The target is ribosome-binding factor A from Planctomycetaceae: MSKKPVRRGRSVSKFGDVPRRPDRKTLQLCEQVRHTLEYVLTGELDDDQLRMLYVAKVEPAPDADRLMVTVVPLTKDLRPDPVEVTTRLHANAPRLRAAVAASISRRKVPDLMYRFVETDPAAAEGSSSRGAEAVEEE

The starting binder is an antibody Fv: VH: EVQLVESGGGLVQPGGSLRLSCAASGYIDDFDIINWVRQAPGKGLEWMGWIWALVDLTIYADSVKGRFTFSLDTSKSTAYLQMNSLRAEDTAVYYCARAEGPHILDYWGQGTLVTVSS VL: DIQMTQSPSSLSASVGDRVTITCKASQNVFIRLAWYQQKPGKAPKALIYSASSLQSGVPYRFSGSGSGTDFTLTISSLQPEDFATYYCQQYYSTSWTFGQGTKVEIK

Predicted complex (target, then binder):
């Protein structure tokens, strides 16, 4: 009897955070933001640590007002210091947000959170506990 | 070094399905990006997409999106390509290839032939 | 998607010739550009990464240059084993597209 109705989009559950399927406009925004951030990190910032990064994905966290940006090292052999990467991303966050704002036509510019995933999978993979990870996010 | 071996190719009718395997002789790190690339007879290389365990992301080329699915079993060091709704234009040699992150494809399998014909 | 266009589609050259192959990207890919060699019946082999860096074990007669949208692969003195098809590929975007290939024939 207490079965919930069908959840074609729009439905939001307060029990456990089941991710909603993002609408097409949100996915397009994420792709535009990814492209802009990749361009800026690769060519616009003159920062030797941030130049070592690749923007692997941008996803809603949880919606178009706040996005999670996942960055990784360009190659397995690059070992950027996670503290240094996080510090430099934080220091450049206003510039990165400004670049995103200039590249999109939305009235509201999304807030950006940054997650650096290290090259050592022991910290990022086998213990995928949400609260106990050794890798710090921004 | 690392060797990749594709298997599961063969002759299949249009509309059929086929699953290819890409077994690595060494370890597949979750940082490794496994690509699928195909080459129709007498034609160039066509990038089909990649799967990346580290960030739980799969990207498909438009030509195969919706019909093909990539998966990865890291415990078996094996990538899989599930092909559905096959068409004659899917006839090709199918390669798997590895990159260490978003980088050059430095290891390739020998390829497996898939022929889609009535 | 970023389109990669190679020129020429094919060429004939003699042993010892200098061979130049170009690759043009439809968008800026910076230096995230690779070159591959493929011989008939074989899988492709990585030659050049980051536009100009040689893969380990690749002879020094191979070189790459360029950045942005215009890239060049050069074979300074063509050898019999260089008879192959060459491909460029960008890995800047999420879609890692190849050029259409350049066939190098000996004659």
């Amino acid at each position: 009897m207490s079965k919930k109705p069908v959840r074609r989009g729009r439905s939001v559950s307060k029990f456990g955070d089941v991710p909603r399927r993002p609408d097409r406009k949100t996915l397009q925004l994420c792709e535009q933001v990814r492209h802009t951030l990749e361009y800026v990190l690769t060519g616009e910032l003159d920062d030797d640590q941030l130049r070592m990064l690749y923007v692997a994905k941008v996803e809603p966290a949880p919606d178009a007002d706040r996005l999670m940006v996942t960055v990784v090292p360009l190659t397995k052999d690059l070992r950027p210091d996670p503290v240094e990467v996080t510090t430099r991303l934080h220091a450049n966050a206003p510039r990165l947000r400004a670049a995103v704002a200039a590249s999109i036509s939305r009235r509201k510019v999304p807030d950006l959170m940054y997650r650096f995933v290290e090259t050592d999978p022991a910290a990022a993979e086998g213990s995928s506990s949400r609260g106990a990870e050794a890798v710090e996010e921004e | 070094e690392v060797q990749l071996v594709e298997s599961g190719g063969g002759l299949v009718q249009p509309g059929g399905s086929l699953r290819l395997s890409c077994a690595a002789s060494g370890y597949i790190d979750d940082f490794d990006i496994i690509n699928w690339v195909r080459q129709a007879p007498g034609k160039g290389l066509e990038w089909m997409g990649w799967i990346w365990a580290l960030v739980d992301l799969t990207i498909y080329a438009d030509s195969v999106k919706g019909r093909f699915t990539f998966s990865l079993d890291t415990s078996k060091s094996t990538a899989y390509l599930q092909m559905n709704s096959l068409r004659a234009e899917d006839t090709a040699v199918y390669y798997c290839a590895r990159a260490e992150g978003p980088h050059i494809l430095d290891y390739w399998g020998q390829g497996t032939l898939v022929t889609v014909s009535s | 998607d970023i389109q990669m266009t190679q020129s020429p589609s094919s060429l004939s050259a003699s042993v010892g010739d200098r061979v130049t192959i170009t690759c043009k990207a439809s968008q800026n890919v910076f230096i995230r550009l690779a070159w591959y060699q493929q011989k008939p019946g074989k899988a492709p082999k990585a030659l050049i990464y980051s536009a100009s860096s040689l893969q380990s074990g690749v002879p020094y007669r191979f070189s790459g240059s360029g950045s942005g949208t215009d890239f060049t692969l050069t074979i300074s003195s063509l050898q019999p084993e260089d008879f192959a098809t060459y491909y460029c590929q960008q890995y800047y975007s999420t879609s890692w597209t190849f050029g259409q290939g350049t066939k190098v024939e000996i004659k």

The site combines a target helix bearing Arg34, Glu38, Tyr39 and Thr42, a stretch of sheet that includes Tyr54, Ala56, Val72 and Val117, and the loop from Leu74 to Asp77. VL mainly faces the helix, while VH covers the sheet and loop. Residues are numbered sequentially along each chain, not by an antibody convention. Every structure and outcome here is computed, and none rests on a binding measurement.

## Round 1: VL Gln27

Changing VL Gln27 to Asn gives a predicted loss against the starting design. The glutamine, in CDR-L1, only grazes target His35, and with asparagine the complex is no longer modelled with confidence. The amide survives on a side chain one carbon shorter, so reach may matter, although so faint a contact is a thin explanation.

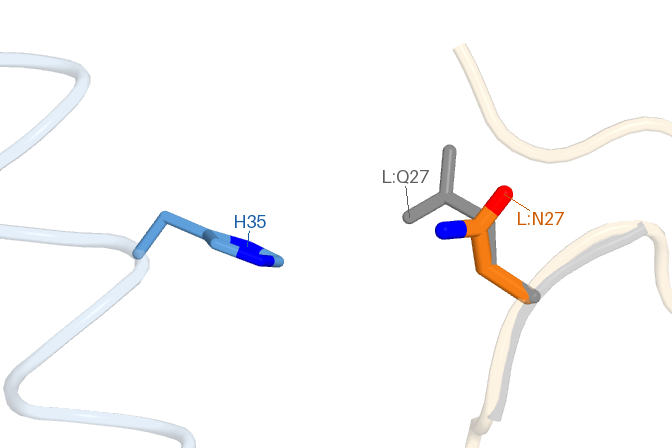
VL Gln27 to Asn overlaid on the earlier pose near target His35, with the old side chain gray, the new one orange and the target blue. Here and below, any dashes link polar atoms that lie close in one sampled model; a bond that most other predictions lack is treated as absent in the text.

## Round 2: VH Asp30 and VL Tyr92

Together, VH Asp30 to Ile and VL Tyr92 to Lys are predicted to be severely damaging. The aspartate has no stable partner at this stage, whereas the CDR-L3 tyrosine lies against target Glu38. Lysine might seem a natural match for that acid, yet no reliable pose emerges. Losing the ring's broad packing surface is a plausible cause, but the two substitutions cannot be judged separately.

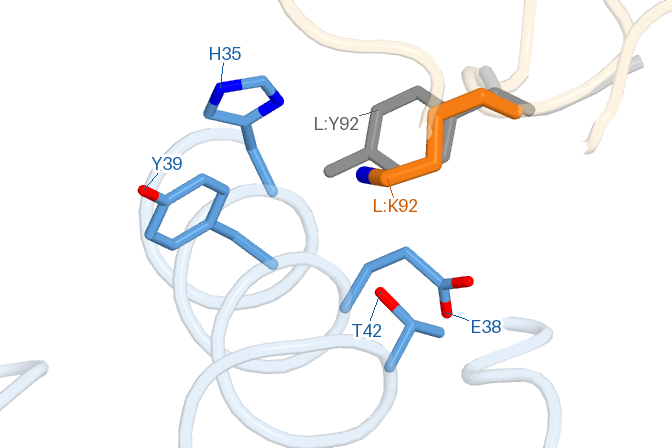
VL Tyr92 to Lys, with target His35, Glu38, Tyr39 and Thr42.

## Round 3: VH Asp29

VH Asp29 to Met brings a predicted loss. This CDR-H1 aspartate forms a salt bridge with target Lys76, and the variant's placement is uncertain. Methionine offers no charge to pair with the lysine, which probably accounts for the cost.

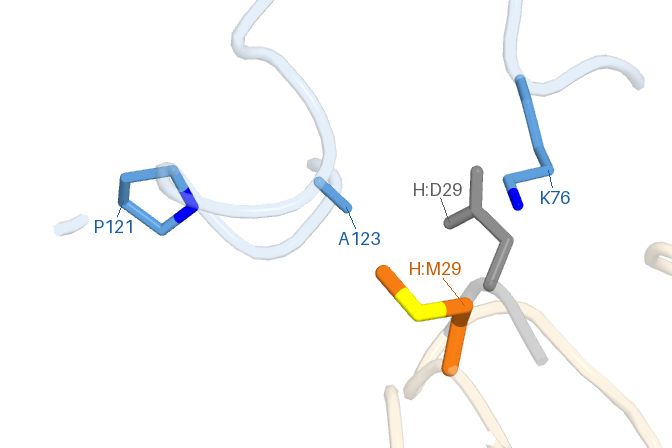
VH Asp29 to Met, with target Lys76, Pro121 and Ala123.

## Round 4: VH Asp56 and VL Ser93

Pairing VH Asp56 to Gly with VL Ser93 to Val produces a large predicted loss. Beforehand, the aspartate just brushes target Lys57 and the serine makes a backbone hydrogen bond to target Tyr54. Afterward, the Fv has no dependable position. Valine retains the backbone groups, but its branching could disturb their geometry, while glycine could loosen CDR-H2. Either or both may be responsible.

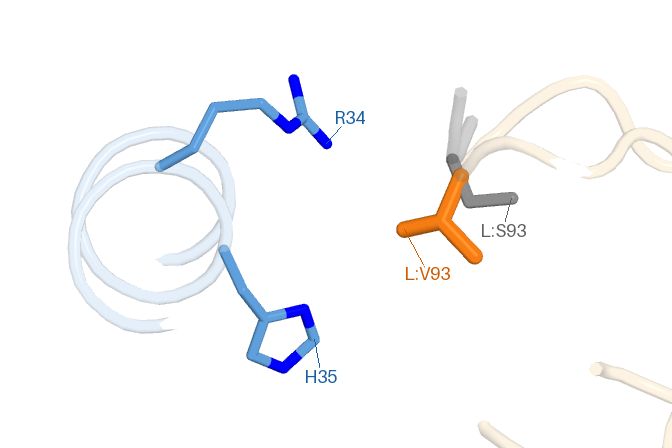
VL Ser93 to Val, set on the earlier pose beside target Arg34 and His35.

## Round 5: VH Trp52

VH Trp52 to Ile is predicted to be highly damaging, so the starting design remains the current lead. The CDR-H2 tryptophan rests against target Tyr54 and Val72, and the isoleucine variant cannot be placed with confidence. Hydrophobicity alone seems insufficient here, since a compact, branched side chain covers much less of the sheet than a flat indole.

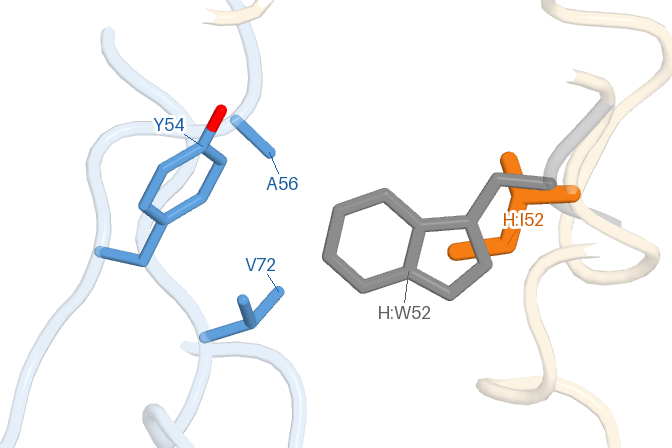
VH Trp52 to Ile in the earlier pose, with target Tyr54, Ala56 and Val72.

## Round 6: VH Ala53 and VL Thr94

Combining VH Ala53 to Asp with VL Thr94 to His yields a predicted gain, and both enter the current lead. Neither residue at VH 53 engages the target consistently. At VL 94, histidine keeps threonine's contact with target Arg34 and adds a hydrogen bond to the backbone of target Ala56. Elsewhere, VH Phe31 picks up packing against target Thr119. The longer, polar imidazole appears well suited to spanning helix and strand, though its share of the gain is not isolated.

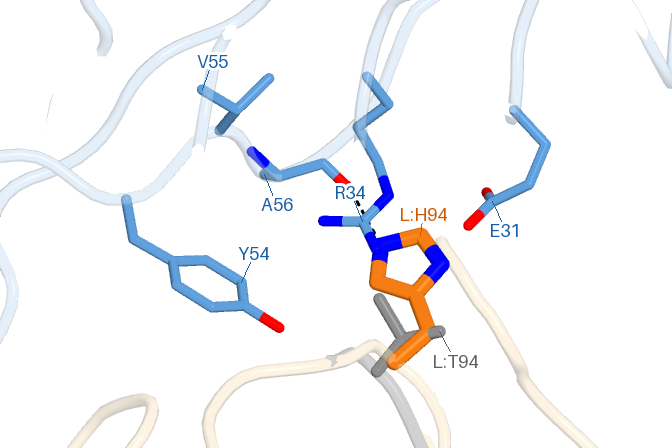
VL Thr94 to His among target Glu31, Arg34, Tyr54, Val55 and Ala56.

## Round 7: VH His103

With VH His103 to Arg, the result is a predicted loss, and histidine stays. Both side chains reach from CDR-H3 to target Thr75, so the contacts do not explain the difference. Arginine's charge or flexibility may be less welcome beside this loop.

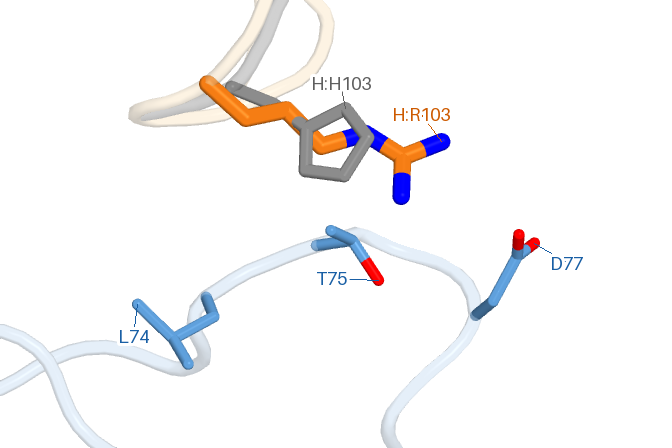
VH His103 to Arg, with target Leu74, Thr75 and Asp77.

## Round 8: VL Ile31

VL Ile31 to Arg is predicted to be advantageous and is carried forward. This CDR-L1 position makes no lasting contact with the target before or after, but the Fv shifts on the site. The benefit may therefore be indirect, arising from how other residues meet the surface.

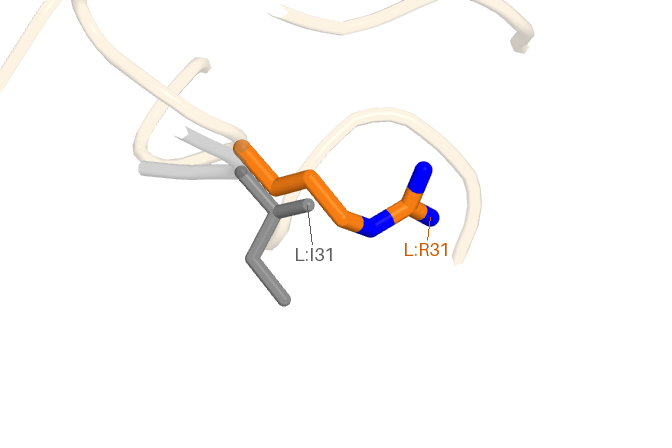
VL Ile31 to Arg, with no target residue near enough to be drawn.

## Round 9: VH Asp30

VH Asp30 to Ser is predicted to be tolerated, without displacing the current lead. By now the aspartate forms a hydrogen bond with target Thr119. Serine gives that up, while VL Tyr92 gains one to the backbone of target Tyr39. The two may offset each other, or the bond to Thr119 may simply be worth little.

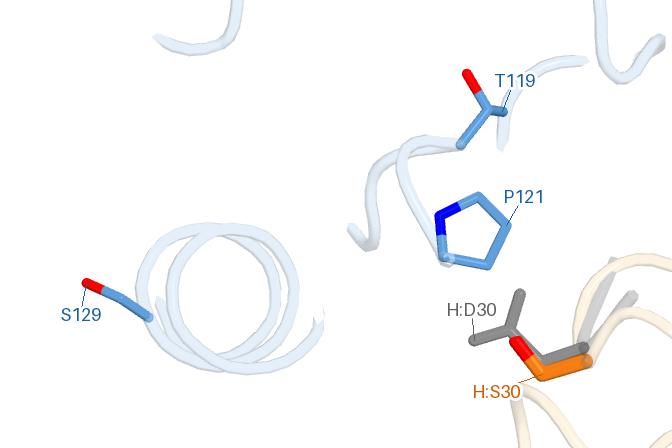
VH Asp30 to Ser, with target Thr119, Pro121 and Ser129.

## Round 10: VH Phe31

Changing VH Phe31 to Gln is predicted to be roughly neutral, and the current lead keeps phenylalanine. The ring touches target Pro73, Thr75, Lys76 and Thr119. In a shifted pose, glutamine holds on to Lys76 and Thr119 and hydrogen-bonds to the backbone of target Asp120, while VL Tyr92 again bonds to the backbone of target Tyr39. Polar interactions apparently make up for the lost packing, so even a well-connected aromatic residue can be replaceable.

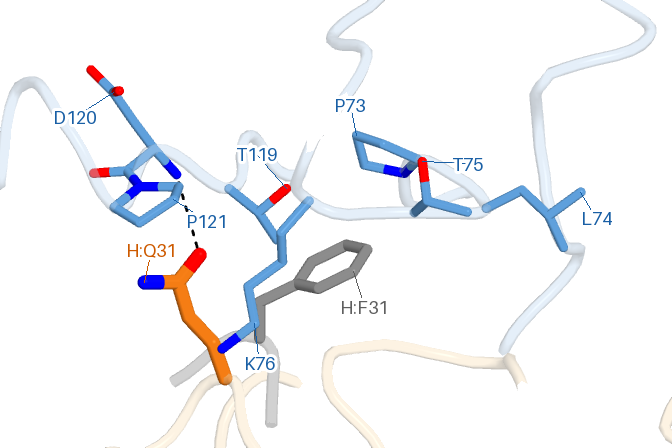
VH Phe31 to Gln, with target Pro73 through Lys76 and Thr119 through Pro121.

## Round 11: VL Phe30 and VL Arg32

VL Phe30 to Leu and VL Arg32 to Pro, made together, cause a large predicted loss. In the current lead, the phenylalanine covers Tyr39, Thr42 and Gly43 of the target helix, and the arginine forms a salt bridge with target Glu38 and a hydrogen bond with Thr42. The variant finds no convincing pose. Leucine offers less surface, and proline removes the charge and may distort CDR-L1, but the damage cannot be apportioned between them.

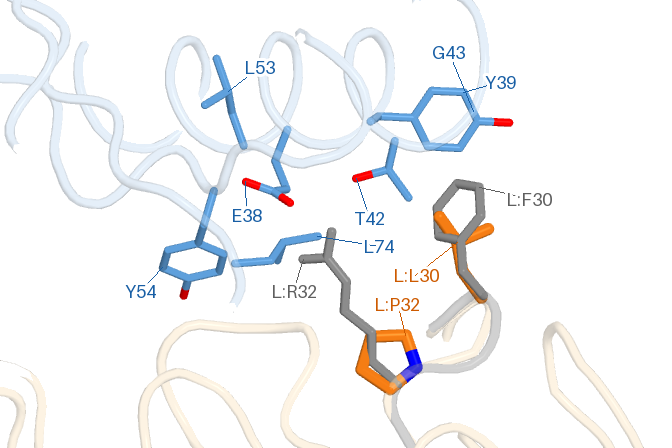
VL Phe30 to Leu and VL Arg32 to Pro on the earlier pose, with target residues including Glu38, Tyr39, Thr42 and Gly43.

## Round 12: VL His94

The substitution VL His94 to Asp is predicted to be strongly damaging. Histidine lies against target Arg34 and bonds to the backbone of target Ala56, whereas aspartate leaves the complex poorly defined. An acid could in principle pair with the arginine, but it may sit too near target Glu31 or be costly to strip of water. Threonine and histidine both support a pose, which suggests that negative charge is the difficulty.

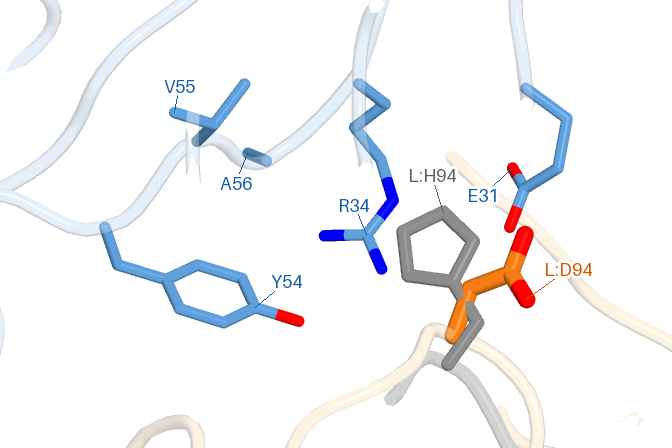
VL His94 to Asp among target Glu31, Arg34, Tyr54, Val55 and Ala56.

## Round 13: VH Trp52

For VH Trp52 to Leu, the prediction is a large loss. The indole now spans target Tyr54, Ala56 and Val72, and leucine, like isoleucine earlier, gives no trustworthy arrangement. That two differently branched aliphatic residues fare so poorly points to a need for tryptophan's size or aromatic face.

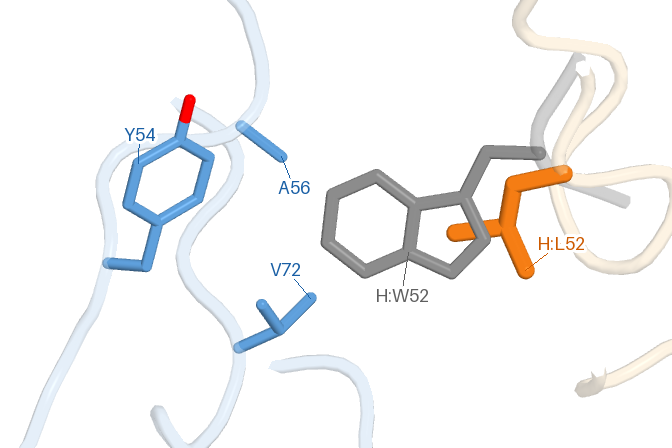
VH Trp52 to Leu superimposed on the earlier pose, with target Tyr54, Ala56 and Val72.

## Round 14: VL Trp96

VL Trp96 to Arg gives a predicted gain and joins the current lead. This CDR-L3 tryptophan has no persistent contact with the target, and arginine only skims target Tyr54. Farther off, VH Leu54 gains packing against target Glu118, and VL Tyr92 bonds to the backbone of target Tyr39. The benefit may come from a small resettling of the interface more than from arginine's own contact.

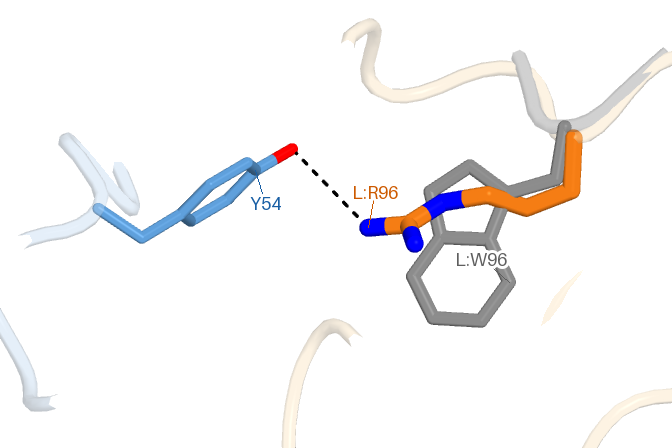
VL Trp96 to Arg near target Tyr54, with the previous binder overlaid on the new pose.

## The resulting design

The best design overall carries VH Ala53 to Asp, VL Ile31 to Arg, VL Thr94 to His and VL Trp96 to Arg. It shows a large predicted gain over the start, and its interface is modelled with confidence.

Its sequence is: VH: EVQLVESGGGLVQPGGSLRLSCAASGYIDDFDIINWVRQAPGKGLEWMGWIWDLVDLTIYADSVKGRFTFSLDTSKSTAYLQMNSLRAEDTAVYYCARAEGPHILDYWGQGTLVTVSS VL: DIQMTQSPSSLSASVGDRVTITCKASQNVFRRLAWYQQKPGKAPKALIYSASSLQSGVPYRFSGSGSGTDFTLTISSLQPEDFATYYCQQYYSHSRTFGQGTKVEIK

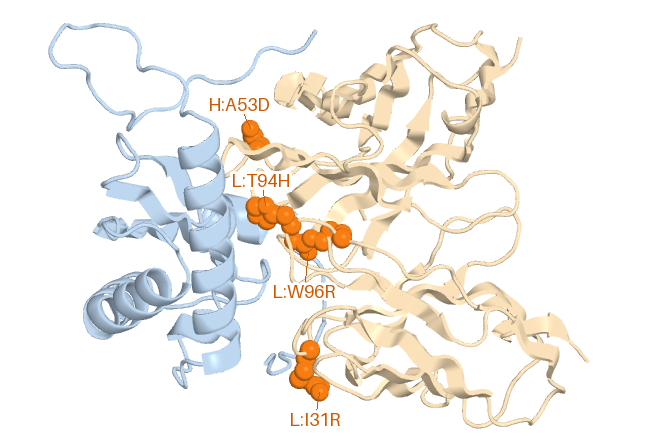
The final complex, with the target pale blue, the binder pale orange and the side chains that differ from the start as orange spheres.

## What the target asks of a binder

On the target's sheet, the predictions favor a broad aromatic side chain at VH 52, covering Tyr54, Ala56 and Val72. VH Leu54, Val55 and Pro102 supply further nonpolar packing, though they are never varied. At the target's loop, an acid at VH 29 is favored opposite Lys76, which also pairs with VH Asp32 in the final model, and histidine is preferred to arginine at VH 103.

Along the helix, the favored designs retain the rings of VL Phe30 and VL Tyr92 and the salt bridge from VL Arg32 to target Glu38, although the evidence comes from paired substitutions. Histidine at VL 94 links the helix to the neighboring strand. Arginine is favored at VL 31 and VL 96 despite little or no direct contact, while VH 30 accepts serine and VH 31 accepts glutamine.

The predictions argue against smaller aliphatic residues at VH 52, an acid at VL 94, methionine in place of the charge at VH 29, and a shorter amide at VL 27. They also counsel caution in trading a well-packed ring for a charged side chain merely because the target has an opposite charge nearby.